# Designing a minibinder for a UspA domain-containing protein

The target is a UspA domain-containing protein from Desulfobacterales.

Target sequence, possibly a single domain: MKQISKIMVALGFTDYAQGTFDYAVTLAESLDAELFIASIINSKDVDAVGAISSLGYEVDGEHYIRGIKEERKKLLQGILDQSPCTRCNIPVVFRTGHPIEELLKLTIEENADLIIMGVKGRTDLKNILMGSVAEKMFRKSPVPILSYRDKESSRRLQKRIAS

Starting binder: MTVRSRILVKFLAEAKTVEQVKIVELVFDTILKVIGEIDPDFDPNDFKRLMKYLVDSLIEQLERKEKAAQ

Predicted complex (target, then binder):
């Protein structure tokens, strides 16, 4: 079995980001593996700033991106402060682009052996499995992917199986 | 552009007054809930920041135009 030495945790700043990170820390410590955080700003949402600029309004996509990065750094510091991590100098990598492409590039560039992602089951859409980003990462990743589900999502999925 | 961003842009493109821009923002509170149920890649925090950035910018610029016209 190939040894896991470097773990990438992909964080979106959802209500399950804290749990996803804490799980990644626990696993990295148990395996004595390196851990880094990947945070991707979806460039398709940034395109809206350009569309509004084209209507003649004074708006700037680069200014918006800088603001987003600043807010993400604050949220991440909150996650790190609440984490049980005892040896914490965990690198953070920010990218703007297509989420799947940027995550796959980072996997190769950083020589990650495992990707950890948080997922949330959608109870209202029975024909949608886990989300298009998670699904595509599962099919395209050159390394194993671990999907984390928080306790609320787990209970919800257990109810569906029992019914 | 994502579906959610295309919808926001279309609504803001039709808003000609500060009041209309504020109405767009209020309507999107409900739309964000629906979008989150449909699109599993949706991060509501980032989209709310995008909306606030655009709404605040448009309100400021529309108010400036109104004062200059007086």
């Amino acid at each position: 079995m190939k040894q896991i030495s470097k773990i990438m945790v992909a964080l979106g700043f959802t209500d399950y980001a804290q749990g996803t990170f804490d799980y990644a820390v626990t696993l990295a410590e148990s395996l004595d593996a390196e851990l880094f955080i990947a945070s991707i700003i979806n460039s398709k949402d940034v395109d809206a700033v350009g569309a509004i600029s084209s209507l003649g309004y004074e708006v700037d996509g680069e200014h918006y991106i800088r603001g987003i990065k600043e807010e993400r750094k604050k949220l991440l510091q909150g996650i790190l402060d609440q984490s049980p991590c005892t040896r914490c100098n965990i690198p953070v990598v920010f990218r703007t682009g297509h989420p799947i492409e940027e995550l796959l590039k980072l996997t190769i560039e950083e020589n990650a052996d495992l990707i950890i992602m948080g997922v949330k089951g959608r109870t209202d859409l029975k024909n949608i499995l886990m989300g298009s980003v998670a699904e595509k990462m599962f099919r395209k990743s050159p390394v194993p992917i671990l999907s984390y589900r928080d306790k609320e999502s787990s209970r919800r999925l257990q109810k569906r199986i029992a019914s | 552009m994502t579906v959610r961003s295309r919808i926001l842009v279309k609504f803001l493109a039709e808003a000609k007054t500060v009041e209309q821009v504020k109405i767009v923002e209020l309507v999107f509170d409900t739309i964000l809930k629906v979008i989150g149920e449909i699109d599993p890649d949706f991060d509501p925090n980032d989209f709310k920041r995008l909306m606030k950035y655009l709404v605040d910018s448009l309100i400021e610029q529309l108010e400036r135009k109104e004062k200059a016209a007086q």

Every structure and binding effect described here is predicted by computation, not measured.

## The binder's helices and connecting loop

Step 1 combines A13L and D41A, and is predicted to weaken binding greatly. In helix 1, A13 touches target L55, while the larger leucine also reaches I52 and Y57. Binder L12 and L62 lose their respective contacts with those two residues, which suggests crowding. Loop residue D41 has no steady partner here, but its replacement may also contribute.

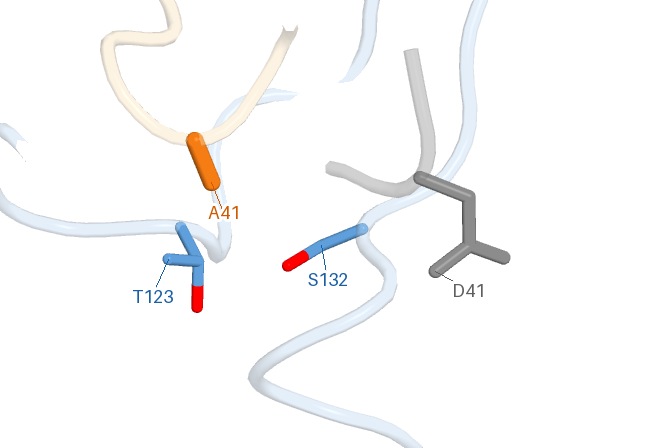
D41A near target T123 and S132, with the old binder overlaid on the new pose, the old side chain gray, the new one orange and target residues blue. Throughout, dashed lines are the polar contacts of just the one model drawn; only those that persist from model to model count as bonds in the text.

Step 2, with V9K, G36D, I38V and D43L, is far inferior to the starting design by the score. No reliable pose emerges. Of the four original residues, only V9 is well packed, against target A48, A51 and I52, so a charge on that nonpolar patch is a plausible cause.

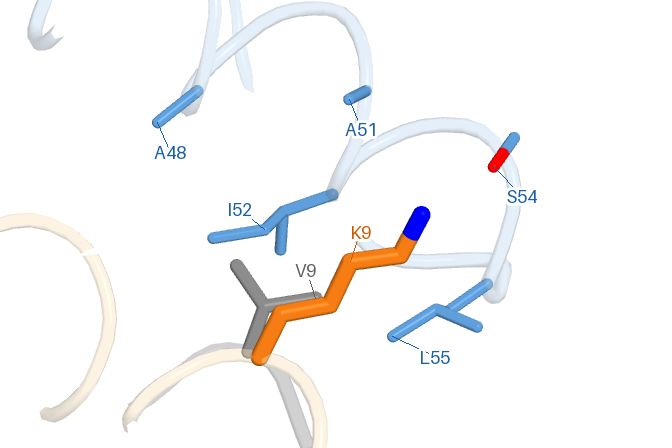
V9K beside target A48, A51, I52 and L55.

Step 3 introduces M1T, D46E, Q61E and L62I, leaving the design much less likely to bind, by the model. Originally, M1 covers target D47, A48 and A51. In helix 3, D46 forms a salt bridge with target R72, and Q61 and L62 rest on target Y57. The variant cannot be placed confidently, so the responsible substitution is unknown.

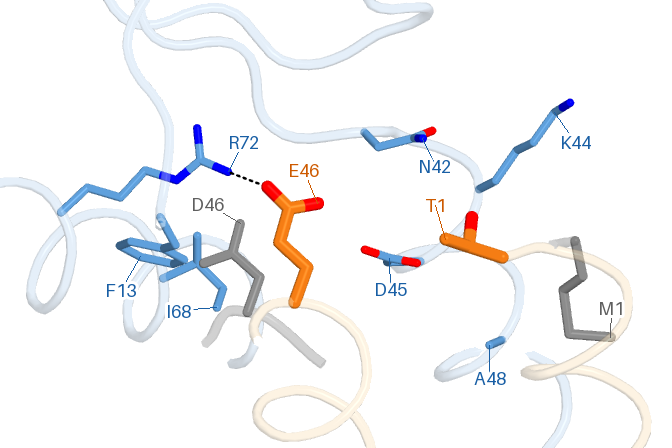
D46E and M1T, with target D45, A48 and R72.

In step 4, R4Y and S5N leave predicted binding about the same. Tyrosine gives up the salt bridge from helix 1 to target D45. Asparagine keeps serine's hydrogen bond to that aspartate, adds one to the backbone of target K44 and touches target A48. Gains and losses may cancel, and the starting design remains the current lead.

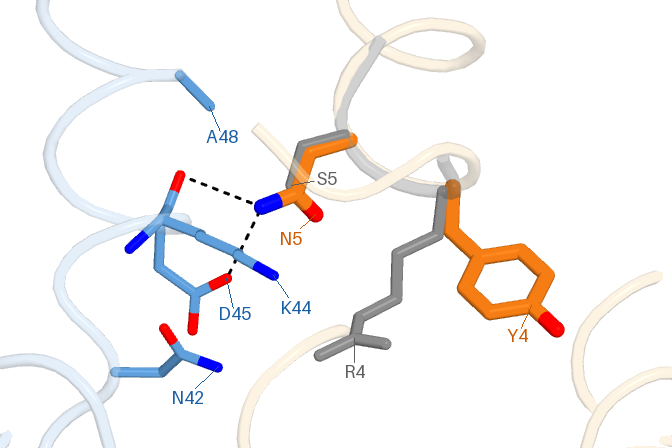
S5N and R4Y near target K44, D45 and A48.

Step 5 pairs L54I with Q61H in helix 3 and is computed to be strongly unfavorable. Isoleucine, which branches closer to the backbone, keeps target I52 but loses V49. Histidine stays on target Y57 but loses glutamine's packing and backbone hydrogen bond with target E58. Either change could loosen the fit.

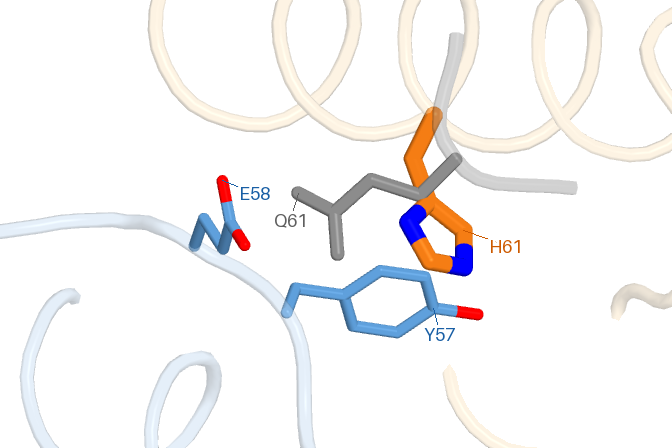
Q61H beside target Y57 and E58.

With R4L and S5E, the step 6 design is predicted to bind more weakly. Position 4 again loses its salt bridge, and glutamate pairs with target K44 but lies near the negative target D45. Binder N45 and D46 also lose their bonds to the target. Since step 4 tolerates losing R4, repulsion at position 5 is the likelier explanation.

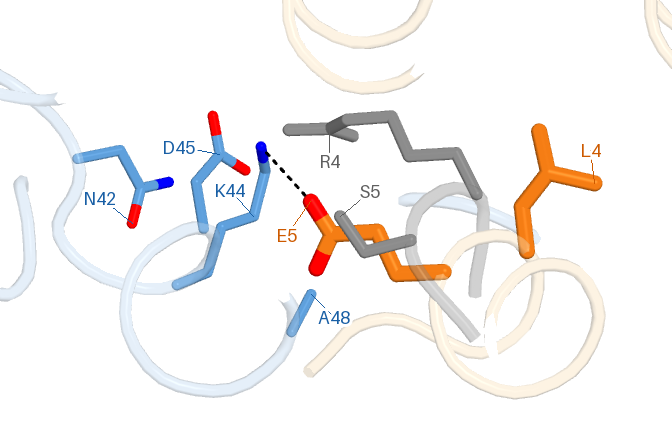
S5E and R4L near target K44, D45 and A48.

Step 7 makes G36A and D43E, and is predicted to strengthen binding. In helix 2, A36 gains a backbone hydrogen bond to target R122, while loop position 43 gives up a marginal contact with target F13. Alanine may also steady the helix better than glycine, though neither substitution is tested alone. Both enter the current lead.

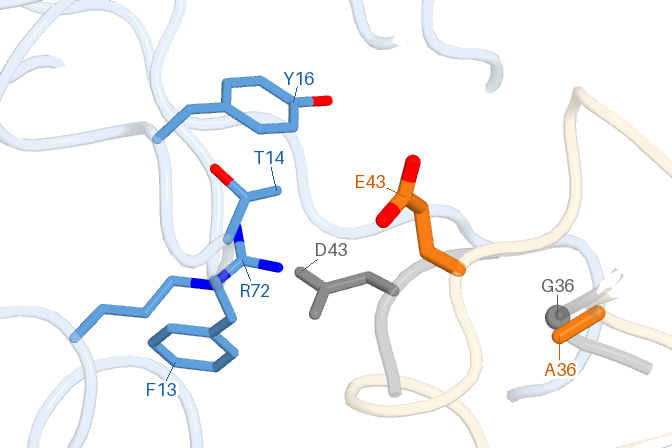
D43E and G36A, with target F13, T14, Y16 and R72.

## Polar contacts and the interface rim

Step 8 adds S5E and P40E, a pair computed to be highly unfavorable. E5 again replaces a hydrogen bond to target D45 with a like-charge approach. In the loop, position 40 leaves target G131 for salt bridges with target R156 and R160, and binder D41 loses its hydrogen bond to the backbone of target V133. New salt bridges need not repay the contacts they displace.

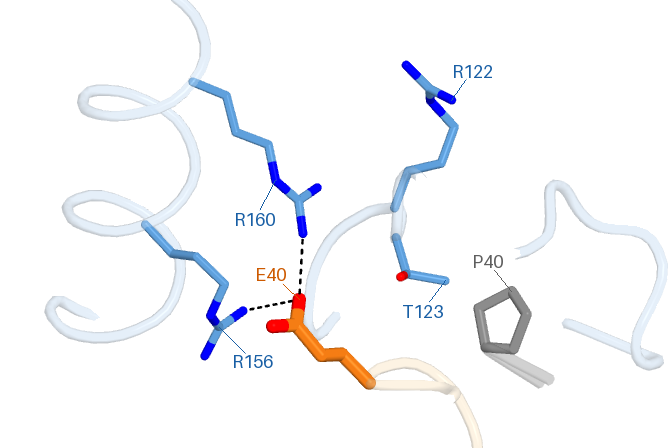
P40E with target R122, T123, R156 and R160, the old binder overlaid on the new pose.

Step 9 brings S5N, A13G, N45H and R49S, and the result is superior by the score. In helix 3, H45 exchanges a hydrogen bond to the backbone of target F13 for packing against target F13, E71 and L75, plus a hydrogen bond to E71. S49 also hydrogen-bonds to that glutamate, replacing arginine's salt bridge and its contact with target I68. N5 repeats its step 4 contacts, while G13 only grazes target I52 and L55. Histidine's broader contact may explain the gain, but it is not isolated. All four substitutions are carried forward.

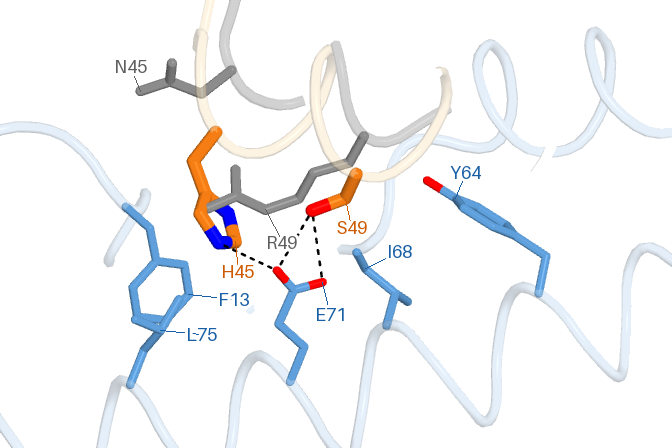
R49S and N45H among target F13, I68, E71 and L75.

M51S and L62H, in step 10, are computed to be roughly neutral. Both lie in helix 3. Position 51 has no steady partner in either form, and histidine turns a faint contact with target Y57 into packing and a hydrogen bond. The added contact brings no clear benefit, and neither substitution is kept.

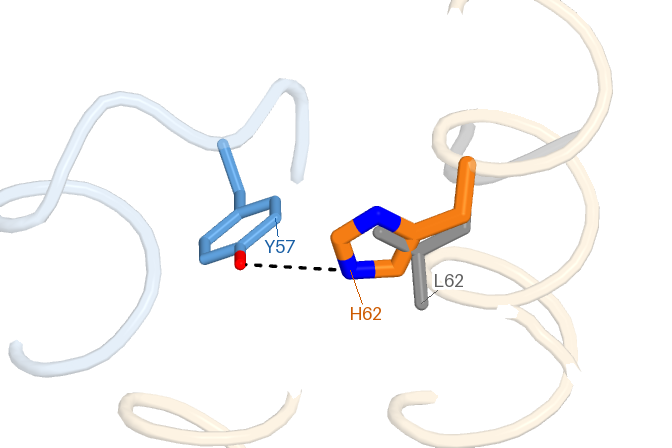
L62H beside target Y57.

Step 11 tries I31L in helix 2 and K67A in helix 3, with essentially no change by the score. This fits positions that make no lasting target contact before or after. The current lead stands.

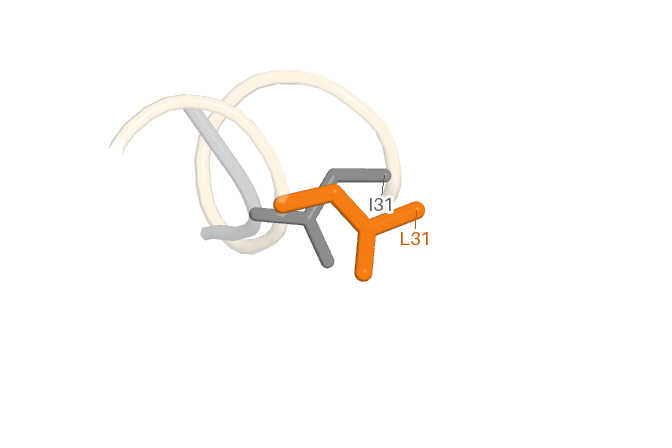
I31L, with no target residue close enough to draw.

## The loop and the nonpolar face

Step 12 combines P40I, D41G, Y53F and L58V, and is predicted to weaken binding. In the current lead, D41 hydrogen-bonds to target S132 and the backbones of S132 and V133, and glycine loses all of this. Position 40 shifts from target R122 and G131 to K120 and R156. In helix 3, phenylalanine lacks tyrosine's hydroxyl and loses hydrogen bonds to target H63 and the D60 backbone, along with contact with target V59. V58 still touches target Y57. Either set of lost hydrogen bonds could account for the decline.

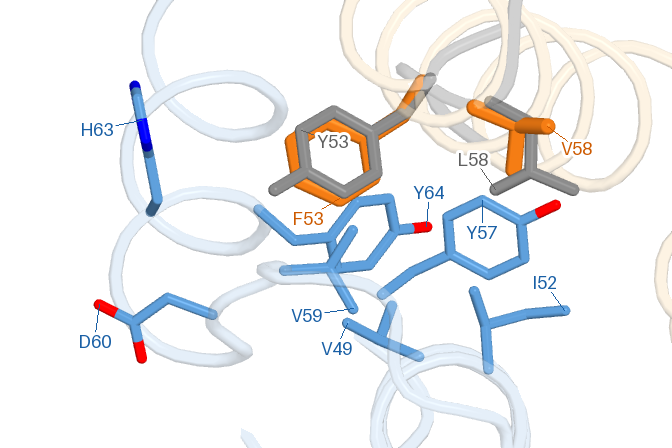
Y53F and L58V among target V49, Y57, D60, H63 and Y64.

After P40A and L58A in step 13, the design is far less likely to bind, by the model. A58 still meets target Y57, but A40 only brushes target R122 and G131, where proline sits snugly. Losing proline's rigidity may loosen the loop, and the smaller side chain at 58 may bury less surface.

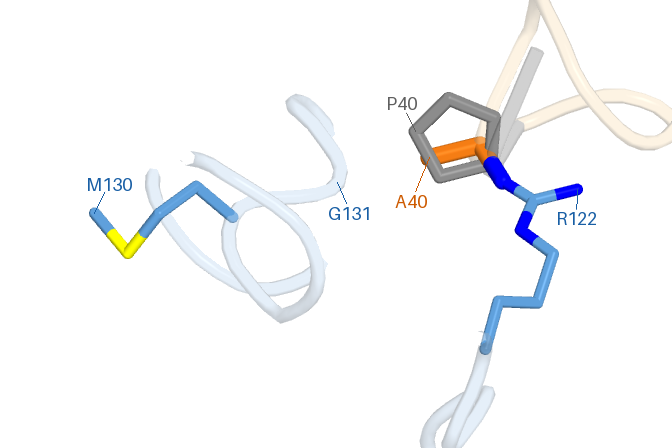
P40A near target R122, M130 and G131.

Step 14, V9I with D41N, is inferior by the score. Isoleucine keeps valine's partners, although binder M1 loses its packing. Asparagine leaves target S132 and V133 for the backbone of target G121. Because it resembles aspartate in shape, this move suggests that charge helps seat the loop.

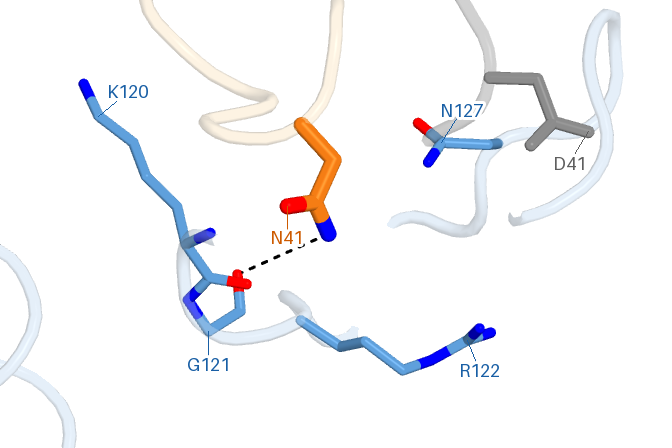
D41N with target K120, G121, R122 and N127, the old binder overlaid on the new pose.

In step 15, V9A, I38V, L50V and Y53F give a design predicted to bind much more weakly. A9 scarcely reaches valine's nonpolar patch, V50 in helix 3 loses target A48, and F53 again lacks tyrosine's hydrogen bonds. Position 38 remains marginal. Trimming several side chains together probably leaves the interface underfilled.

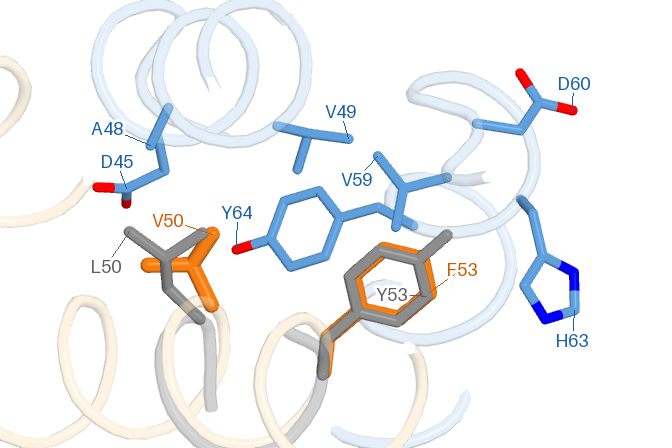
Y53F and L50V among target D45, A48, D60, H63 and Y64.

Step 16 makes A15L and D46E, together computed to be very unfavorable. Loop position 15 only skims target Y57 in either form. The longer glutamate loses the salt bridge to target R72 while staying near target D45, and binder N5 loses its hydrogen bond to that aspartate. Keeping the charge but changing its reach may thus retain repulsion and sacrifice attraction.

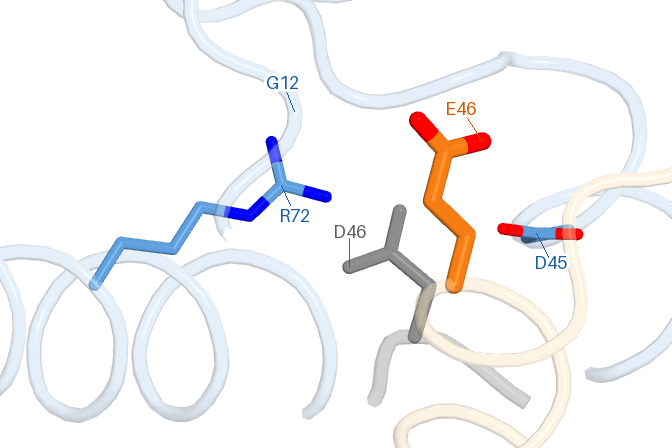
D46E near target G12, D45 and R72.

## The interface as a whole

The best design by the score comes from step 9 and carries S5N, A13G, G36A, D43E, N45H and R49S. Its interface is confidently predicted.

Final binder: MTVRNRILVKFLGEAKTVEQVKIVELVFDTILKVIAEIDPDFEPHDFKSLMKYLVDSLIEQLERKEKAAQ

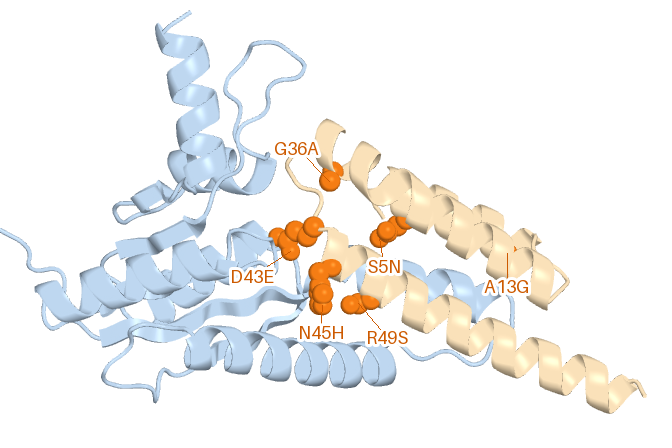
The final complex, with the target pale blue, the binder pale orange and side chains that differ from the start as orange spheres.

The predictions favor a well-filled nonpolar center, with binder V9, L50 and L54 covering target A48, V49 and I52, and binder L58 against target Y57. At binder position 53 they favor tyrosine, which both packs and hydrogen-bonds. In the loop, they favor rigid P40 and charged D41 against target G131 to V133, with alanine at binder position 36.

Around this center, the model prefers polar side chains of suitable reach: neutral N5 beside target D45, H45 and S49 at target E71, short acidic D46 at target R72, and Q61 at target E58. It disfavors designs with glutamate at binder position 5 or 46, lysine or alanine at 9, leucine at 13, or trimmed central side chains. Every step changes several residues, so each single-position preference remains an inference.